Interviewer: The target is an FHA domain-containing protein from Microbacterium.

Target sequence: MTIRSLPPAAPVSLGAGARVLAVLTWDDGSRIAVYGPALCGRNPAAEWGLASIPVRDETLSLSRTHFEIGGDAAGAWIADRHSMNGTVLVRDGGRHPLVAGLPTTLRAGDRLELGDRTAVVGIGS

Starting binder: GIAGLLAKVPTATAAEFNAIFEEVGAQLAAVYGEEETQELLADIMEDLDKKLLPSQRKQMRRLFRAFFRSRIRRHR

Computed backbone of the complex, before any changes:
């Protein structure tokens, strides 16, 4: 169940940062903080209320708009946006191909496999 | 041209698929740089994927991945 329009838990203020929903640590070592609902891919679509987070894709294995990441009362979630090569969640030694359009709650330490790219999920402060 | 070649893709064998996309790539590369050509090919295949019947998608996606891995390797 997804509540895509919910604002961050805390507003941005002077000297304090916005609440982070998740941090994606990519296979090249880059770390990308997600502050609100976003589309991710090699060239994400522009949609009202969603940030665009382009992902480097030298092997052209990601869809332009590959997945969405957001937050709700249960925490951060991910949903595959009908990507060509799919999104796989690796957790506790198991591989879980995501069903397109179906949000899945993220946990710290989850690994995401997206074509030839991978990212590890960080959750929390 | 390119539109006529792409119309053959849904019924193509693996060999025909590779020949079609080599030719489309060659025609695009005559106008654009190789990096741009690869991105255009990826966009074309993604757009094609949206039009395929579900029964066609699994095989086409596999052929596309193999084609791109080969082309990127050849044109590093």
């Amino acid at each position: 169940m997804t509540i895509r329009s919910l604002p961050p838990a805390a507003p941005v203020s002077l000297g304090a940062g916005a609440r982070v929903l998740a941090v994606l640590t990519w296979d090249d070592g880059s770390r990308i903080a997600v502050y609100g609902p976003a589309l991710c891919g090699r060239n994400p679509a522009a949609e009202w209320g969603l940030a665009s987070i382009p992902v480097r894709d030298e092997t052209l294995s990601l869809s332009r708009t590959h997945f969405e990441i957001g937050g709700d009362a249960a925490g951060a979630w991910i949903a595959d946006r009908h990507s060509m090569n799919g999104t796989v969640l690796v957790r506790d030694g198991g591989r879980h191909p995501l069903v397109a359009g179906l949000p899945t709650t993220l946990r710290a330490g989850d690994r995401l496999e997206l074509g030839d790219r991978t990212a590890v999920v960080g959750i929390g402060s | 041209g390119i539109a006529g070649l792409l119309a053959k893709v849904p019924t193509a064998t693996a060999a025909e698929f590779n020949a079609i996309f080599e030719e489309v790539g060659a025609q695009l590369a005559a106008v654009y740089g190789e990096e741009e050509t690869q991105e255009l090919l990826a966009d074309i295949m993604e757009d094609l994927d949206k039009k395929l019947l579900p029964s066609q998608r699994k095989q086409m996606r596999r052929l596309f991945r193999a084609f791109f891995r080969s082309r990127i390797r050849r044109h590093r």

Designer: Every structure and outcome here is a computed prediction, and none is a laboratory measurement.

Interviewer: The first mutant is A42→G/R69→Q. Binder A42 rests against target L60, and R69 forms a salt bridge with target D116. Is binding gained or reduced?

Designer: Greatly reduced, the prediction says. G42 makes a backbone hydrogen bond to target R42, but Q69 finds no lasting partner. Losing the charge pair could hurt, as could flexible glycine in a helix; this mutant can't separate them.

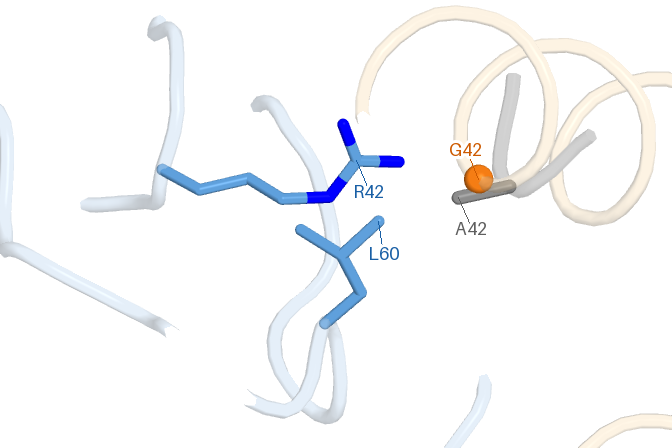
A42→G near target R42 and L60, with the old side chain gray, the new one orange and target residues blue. In every panel, a dashed line is a polar contact in that particular model; the description keeps to bonds found in a majority of the models.

Interviewer: Binder R65, in helix 4, lies against target N85 and pairs with D116. How would R65→H fare against the starting design?

Designer: Likely worse. H65 holds no stable contact, and binder R61 loses its hydrogen bond to the backbone of target M84. Histidine is probably too short and too weakly charged to replace arginine.

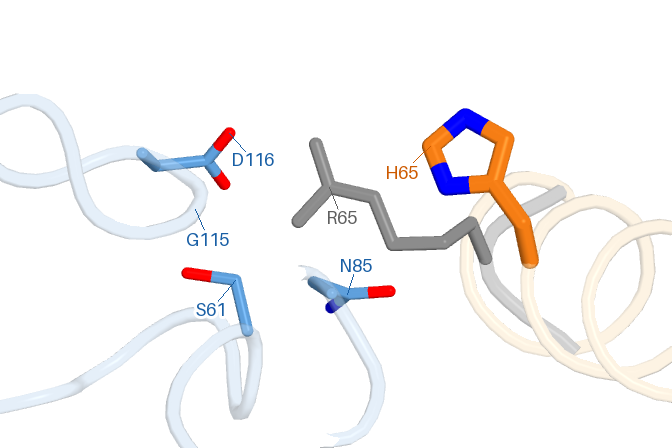
R65→H with target S61, N85, G115 and D116.

Interviewer: In helix 3, A42 touches target L60 and D49 touches target M84. Is binding lost with A42→L/D49→N?

Designer: Yes, predicted binding declines sharply, and no reliable bound arrangement emerges. Leucine may crowd a space suited to alanine, though D49→N could also be responsible.

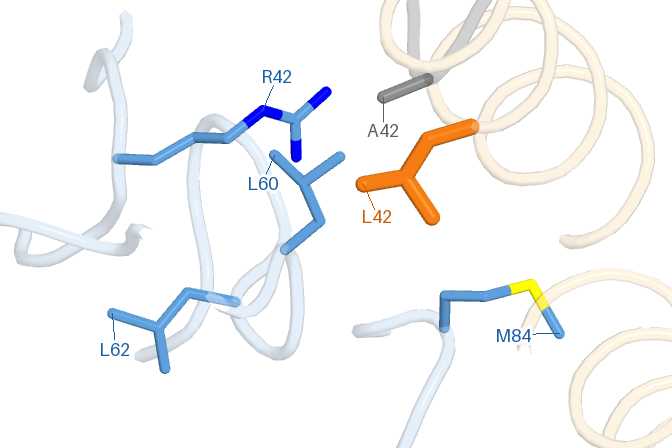
A42→L with target R42, L60, L62 and M84.

Interviewer: Binder G4, in helix 1, has no regular contact with the target. Is G4→A neutral?

Designer: Yes, neutral in the prediction. Alanine also stays off the interface, and the starting design remains the current lead.

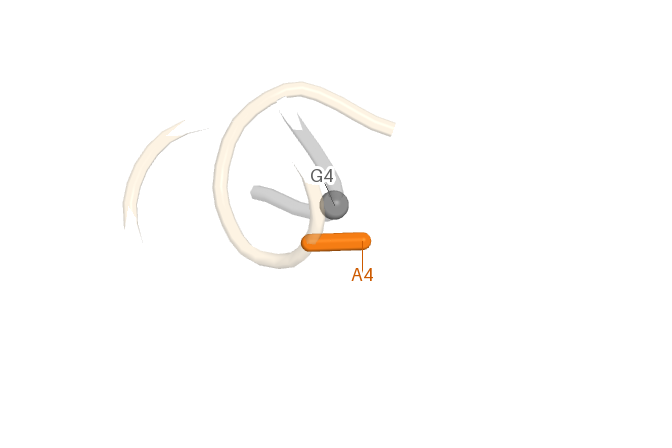
G4→A, with no target residue near enough to draw.

Interviewer: Binder R71, in helix 4, also lacks a lasting target contact. Is binding gained or reduced with R71→Y?

Designer: Gained, as modelled, so this becomes the current lead. Tyrosine makes no stable contact either, and binder A42 eases away from target L60. The contacts don't explain the improvement.

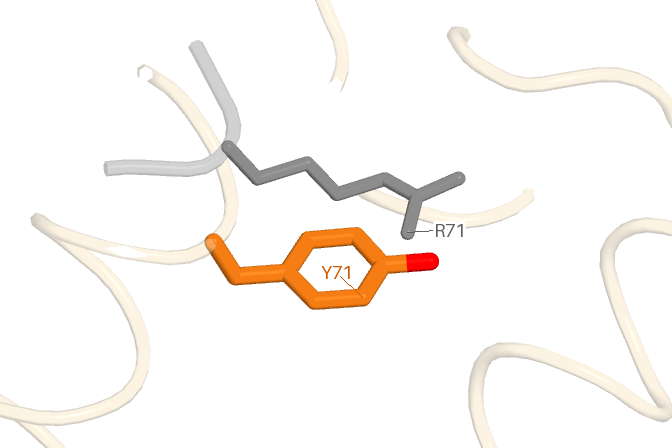
R71→Y, with no target residue within drawing range.

Interviewer: Binder E46 forms salt bridges with target R42 and R64, hydrogen-bonds to the R64 backbone and lies against S63 and M84. D49 also touches that methionine. How would E46→D/D49→W compare with the current lead?

Designer: Likely worse. D46 keeps target S63 and R64 but loses R42, while W49 settles against target S83 and M84 and hydrogen-bonds to the H82 and S83 backbone. Aspartate may be too short to span both arginines, though tryptophan's share is unknown.

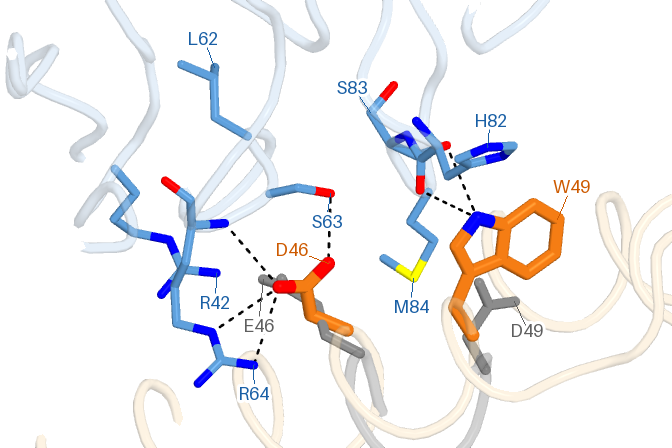
E46→D/D49→W with target R42, L62, S63, R64, H82, S83 and M84.

Interviewer: Take the same two residues, E46 at the target's arginines and D49 at its M84. Is binding lost with E46→T/D49→Y?

Designer: Yes, it is expected to fall steeply, with no trustworthy placement of the binder. Threonine is short and uncharged, which plausibly leaves the arginines unsatisfied, but tyrosine may contribute.

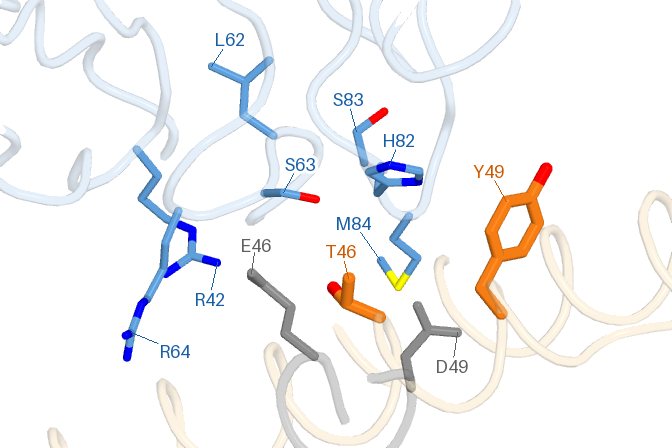
E46→T/D49→Y with target R42, L62, S63, R64, H82, S83 and M84.

Interviewer: Binder M60, in helix 4, doesn't consistently touch the target. Is M60→K neutral?

Designer: Yes, computed binding is about the same. Lysine finds no partner, and binder D43 drops a backbone hydrogen bond to target R64 at little apparent cost. The current lead stands.

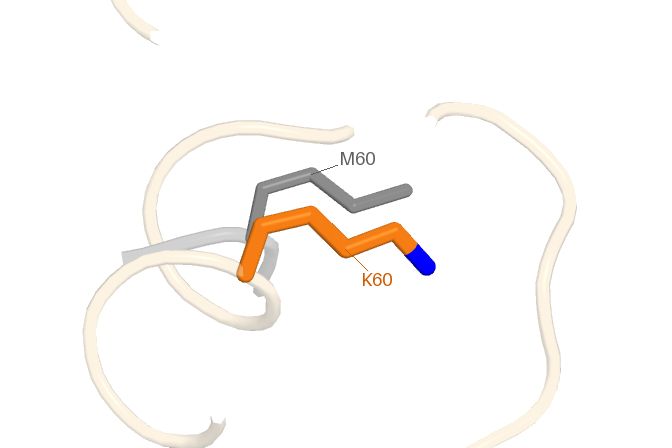
M60→K, with no target residue close enough to show.

Interviewer: Binder E39, in helix 3, only grazes target L60, and binder M60 sits off the interface. Is binding gained or reduced with E39→I/M60→K?

Designer: The prediction is a gain, and both substitutions join the current lead. I39 now nestles against target L60, while K60 still has no partner. Since M60→K alone was neutral, isoleucine probably earns the credit: a hydrophobic side chain suits a leucine neighbor better than a carboxylate does.

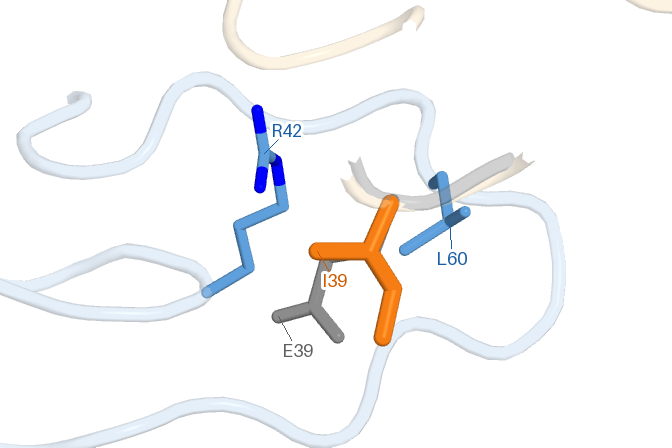
E39→I with target R42 and L60.

Interviewer: Binder F64, in helix 4, sits against target M84. How would the binder fare with F64→L?

Designer: Likely far worse. Leucine still touches target M84, but binder E46 loses that contact, and binder R65 trades its salt bridge with target D116 for hydrogen bonds to M84 and N85. The larger ring may help hold the surrounding side chains in position.

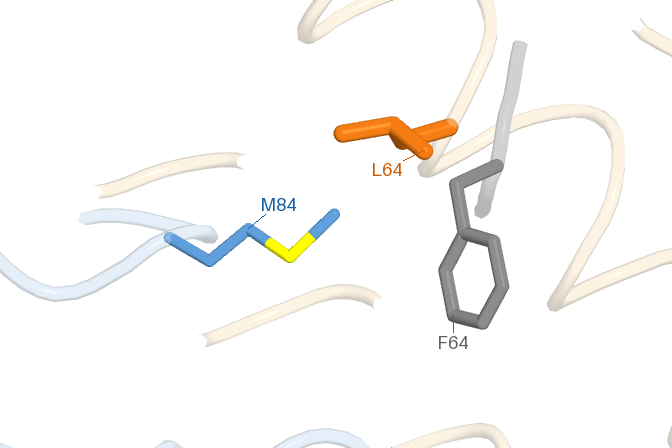
F64→L with target M84.

Interviewer: Binder E46 still bridges target R42 and R64. Is binding lost with E46→Y?

Designer: Yes, the modelled decline is large, and no convincing complex forms. Here position 46 changes alone. A bulky, neutral ring presumably can't replace a carboxylate that serves two arginines and a backbone hydrogen bond.

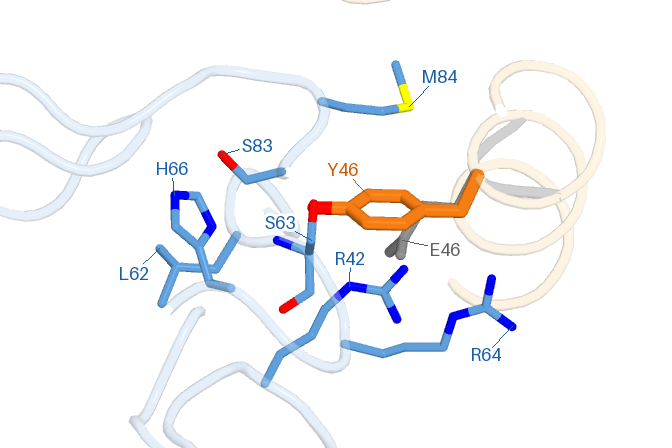
E46→Y laid onto the earlier design's pose, with target R42, L62, S63, R64, H66, S83 and M84.

Interviewer: Binder R69 pairs with target D116. Is R69→E neutral?

Designer: No, it's predicted to be detrimental. E69 puts a negative charge beside that aspartate, probably turning attraction into repulsion. This fits the earlier glutamine mutant, which also lost the salt bridge.

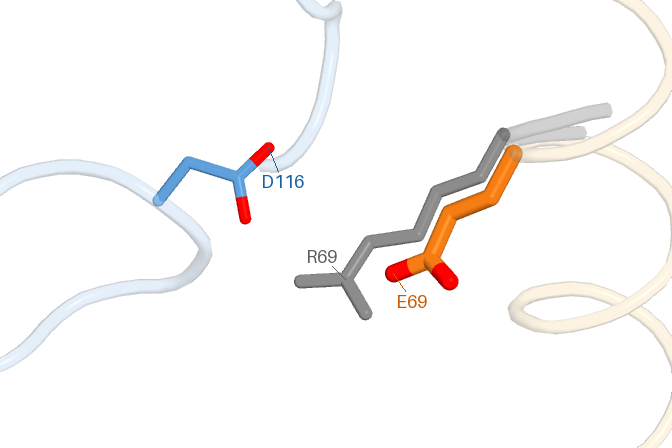
R69→E with target D116.

Interviewer: E46 holds the target's two arginines, and I72, in helix 4, touches target T59. Is binding gained or reduced with E46→R/I72→F?

Designer: Heavily reduced, by the prediction. The binder adopts a different pose, with R46 against target P97 and F72 against target W77, P103 and T104. Repulsion from the arginines may drive it off the original site, though F72's role isn't isolated.

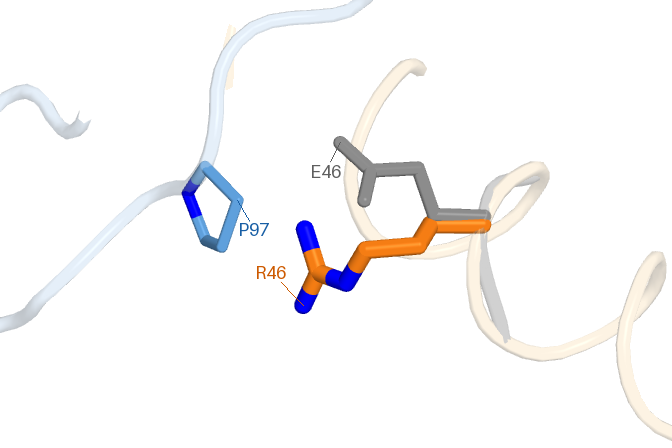
E46→R near target P97, with the old binder laid onto the new pose.

Interviewer: Binder A42 now just brushes target R42 and L60, while D43 forms salt bridges with target R42 and R64. How would A42→N/D43→S compare with the current lead?

Designer: Likely much worse, with no dependable docking position. Serine removes an acid from the arginine pair, and asparagine adds bulk next door. Either could be the cause.

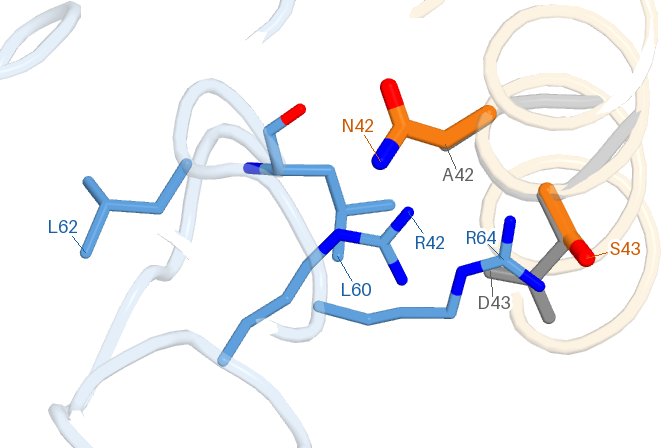
A42→N/D43→S laid onto the earlier design's pose, with target R42, L60, L62 and R64.

Interviewer: Q38, in helix 3, skims target L60, and F68, in helix 4, presses against it. Is binding lost with Q38→F/F68→L?

Designer: No, predicted binding is gained, and this is the new current lead. F38 touches target L60 only lightly, as L68 does T59 and L60. Binder R76 gains a hydrogen bond to the backbone of target E58, while F64 leaves target M84. The hydrophobic side chains may fit better around L60, but such faint contacts explain little, and neither substitution can be credited alone.

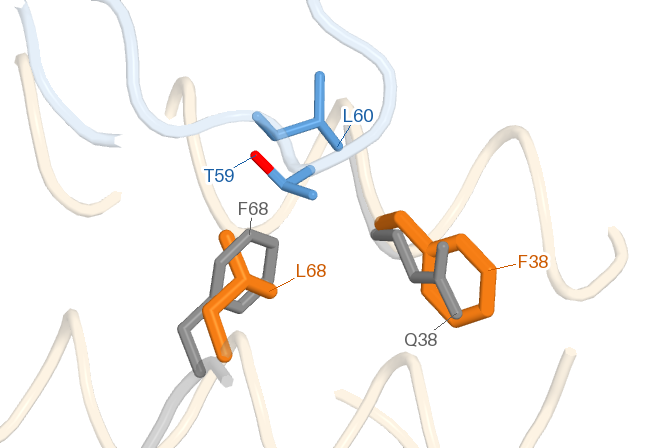
Q38→F/F68→L with target T59 and L60.

Interviewer: E46 still pairs with target R42 and R64, and D49 lies against target M84. Is E46→Q/D49→L neutral?

Designer: No, it's computed to be strongly detrimental, and the binder's placement becomes uncertain. Glutamine has glutamate's length without its charge, which suggests that the charge matters, although leucine clouds the comparison.

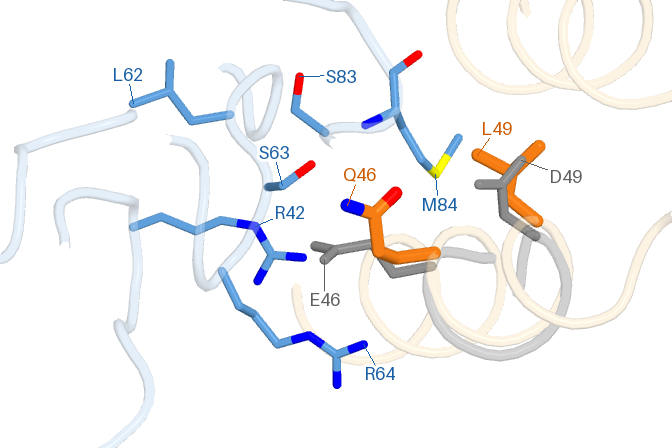
E46→Q/D49→L laid onto the earlier design's pose, with target R42, L62, S63, R64, S83 and M84.

Interviewer: F38 lightly touches target L60, and E46 sits at the arginine pair. Is binding gained or reduced with F38→Y/E46→R?

Designer: It's predicted to be much reduced, with no credible bound structure. Arginine facing two arginines is the likely problem, though tyrosine's effect can't be separated.

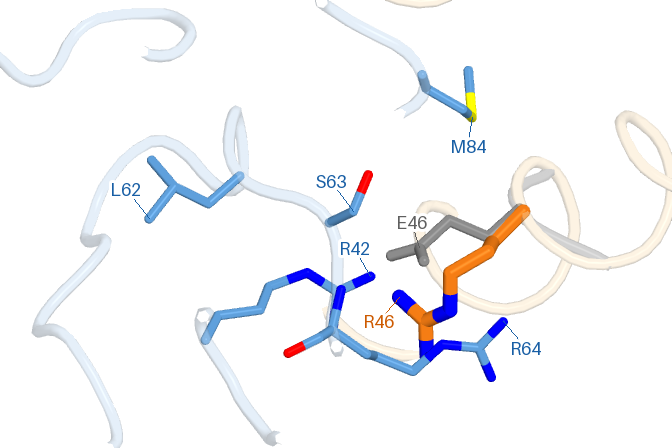
E46→R laid onto the earlier design's pose, with target R42, L62, S63, R64 and M84.

Interviewer: Which design comes out best overall?

Designer: The one carrying Q38→F/E39→I/M60→K/F68→L/R71→Y. It is predicted to bind far better than the start, with a confidently modelled interface.

Final binder: GIAGLLAKVPTATAAEFNAIFEEVGAQLAAVYGEEETFILLADIMEDLDKKLLPSQRKQKRRLFRAFLRSYIRRHR

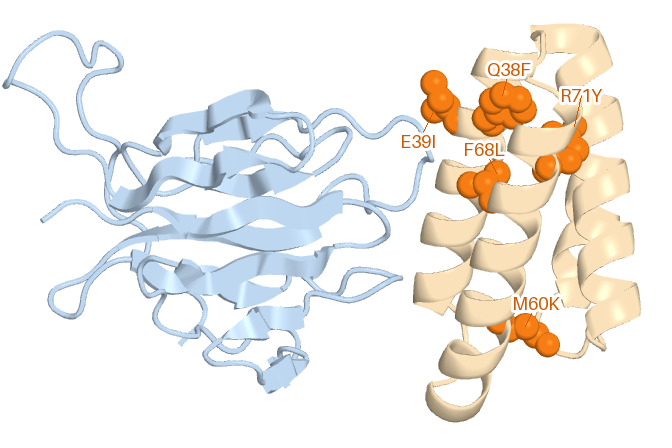
The whole final complex, with the target pale blue, the binder pale orange and the side chains that differ from the start as orange spheres.

Interviewer: What does this target want from a binder?

Designer: The predictions favor acids on helix 3 facing the target's loop arginines: D43 and E46 for R42 and R64, and D47 for R64. Every mutant that replaced E46 did worse, even the one with aspartate. On helix 4, they favor arginines at 65 and 69 to pair with target D116.

They also favor hydrophobic contact, with I39 against target L60 and the F38/L68 pair nearby. Binder M45, E46, D49 and R61 surround target M84, and phenylalanine is preferred to leucine at 64, although its own contact fades in the final design. Y71 helps for reasons the contacts don't show.

They argue against removing or reversing the paired charges. Alanine at 42 and aspartate at 49 are the cautious choices, since all their replacements fared worse, though always alongside another substitution.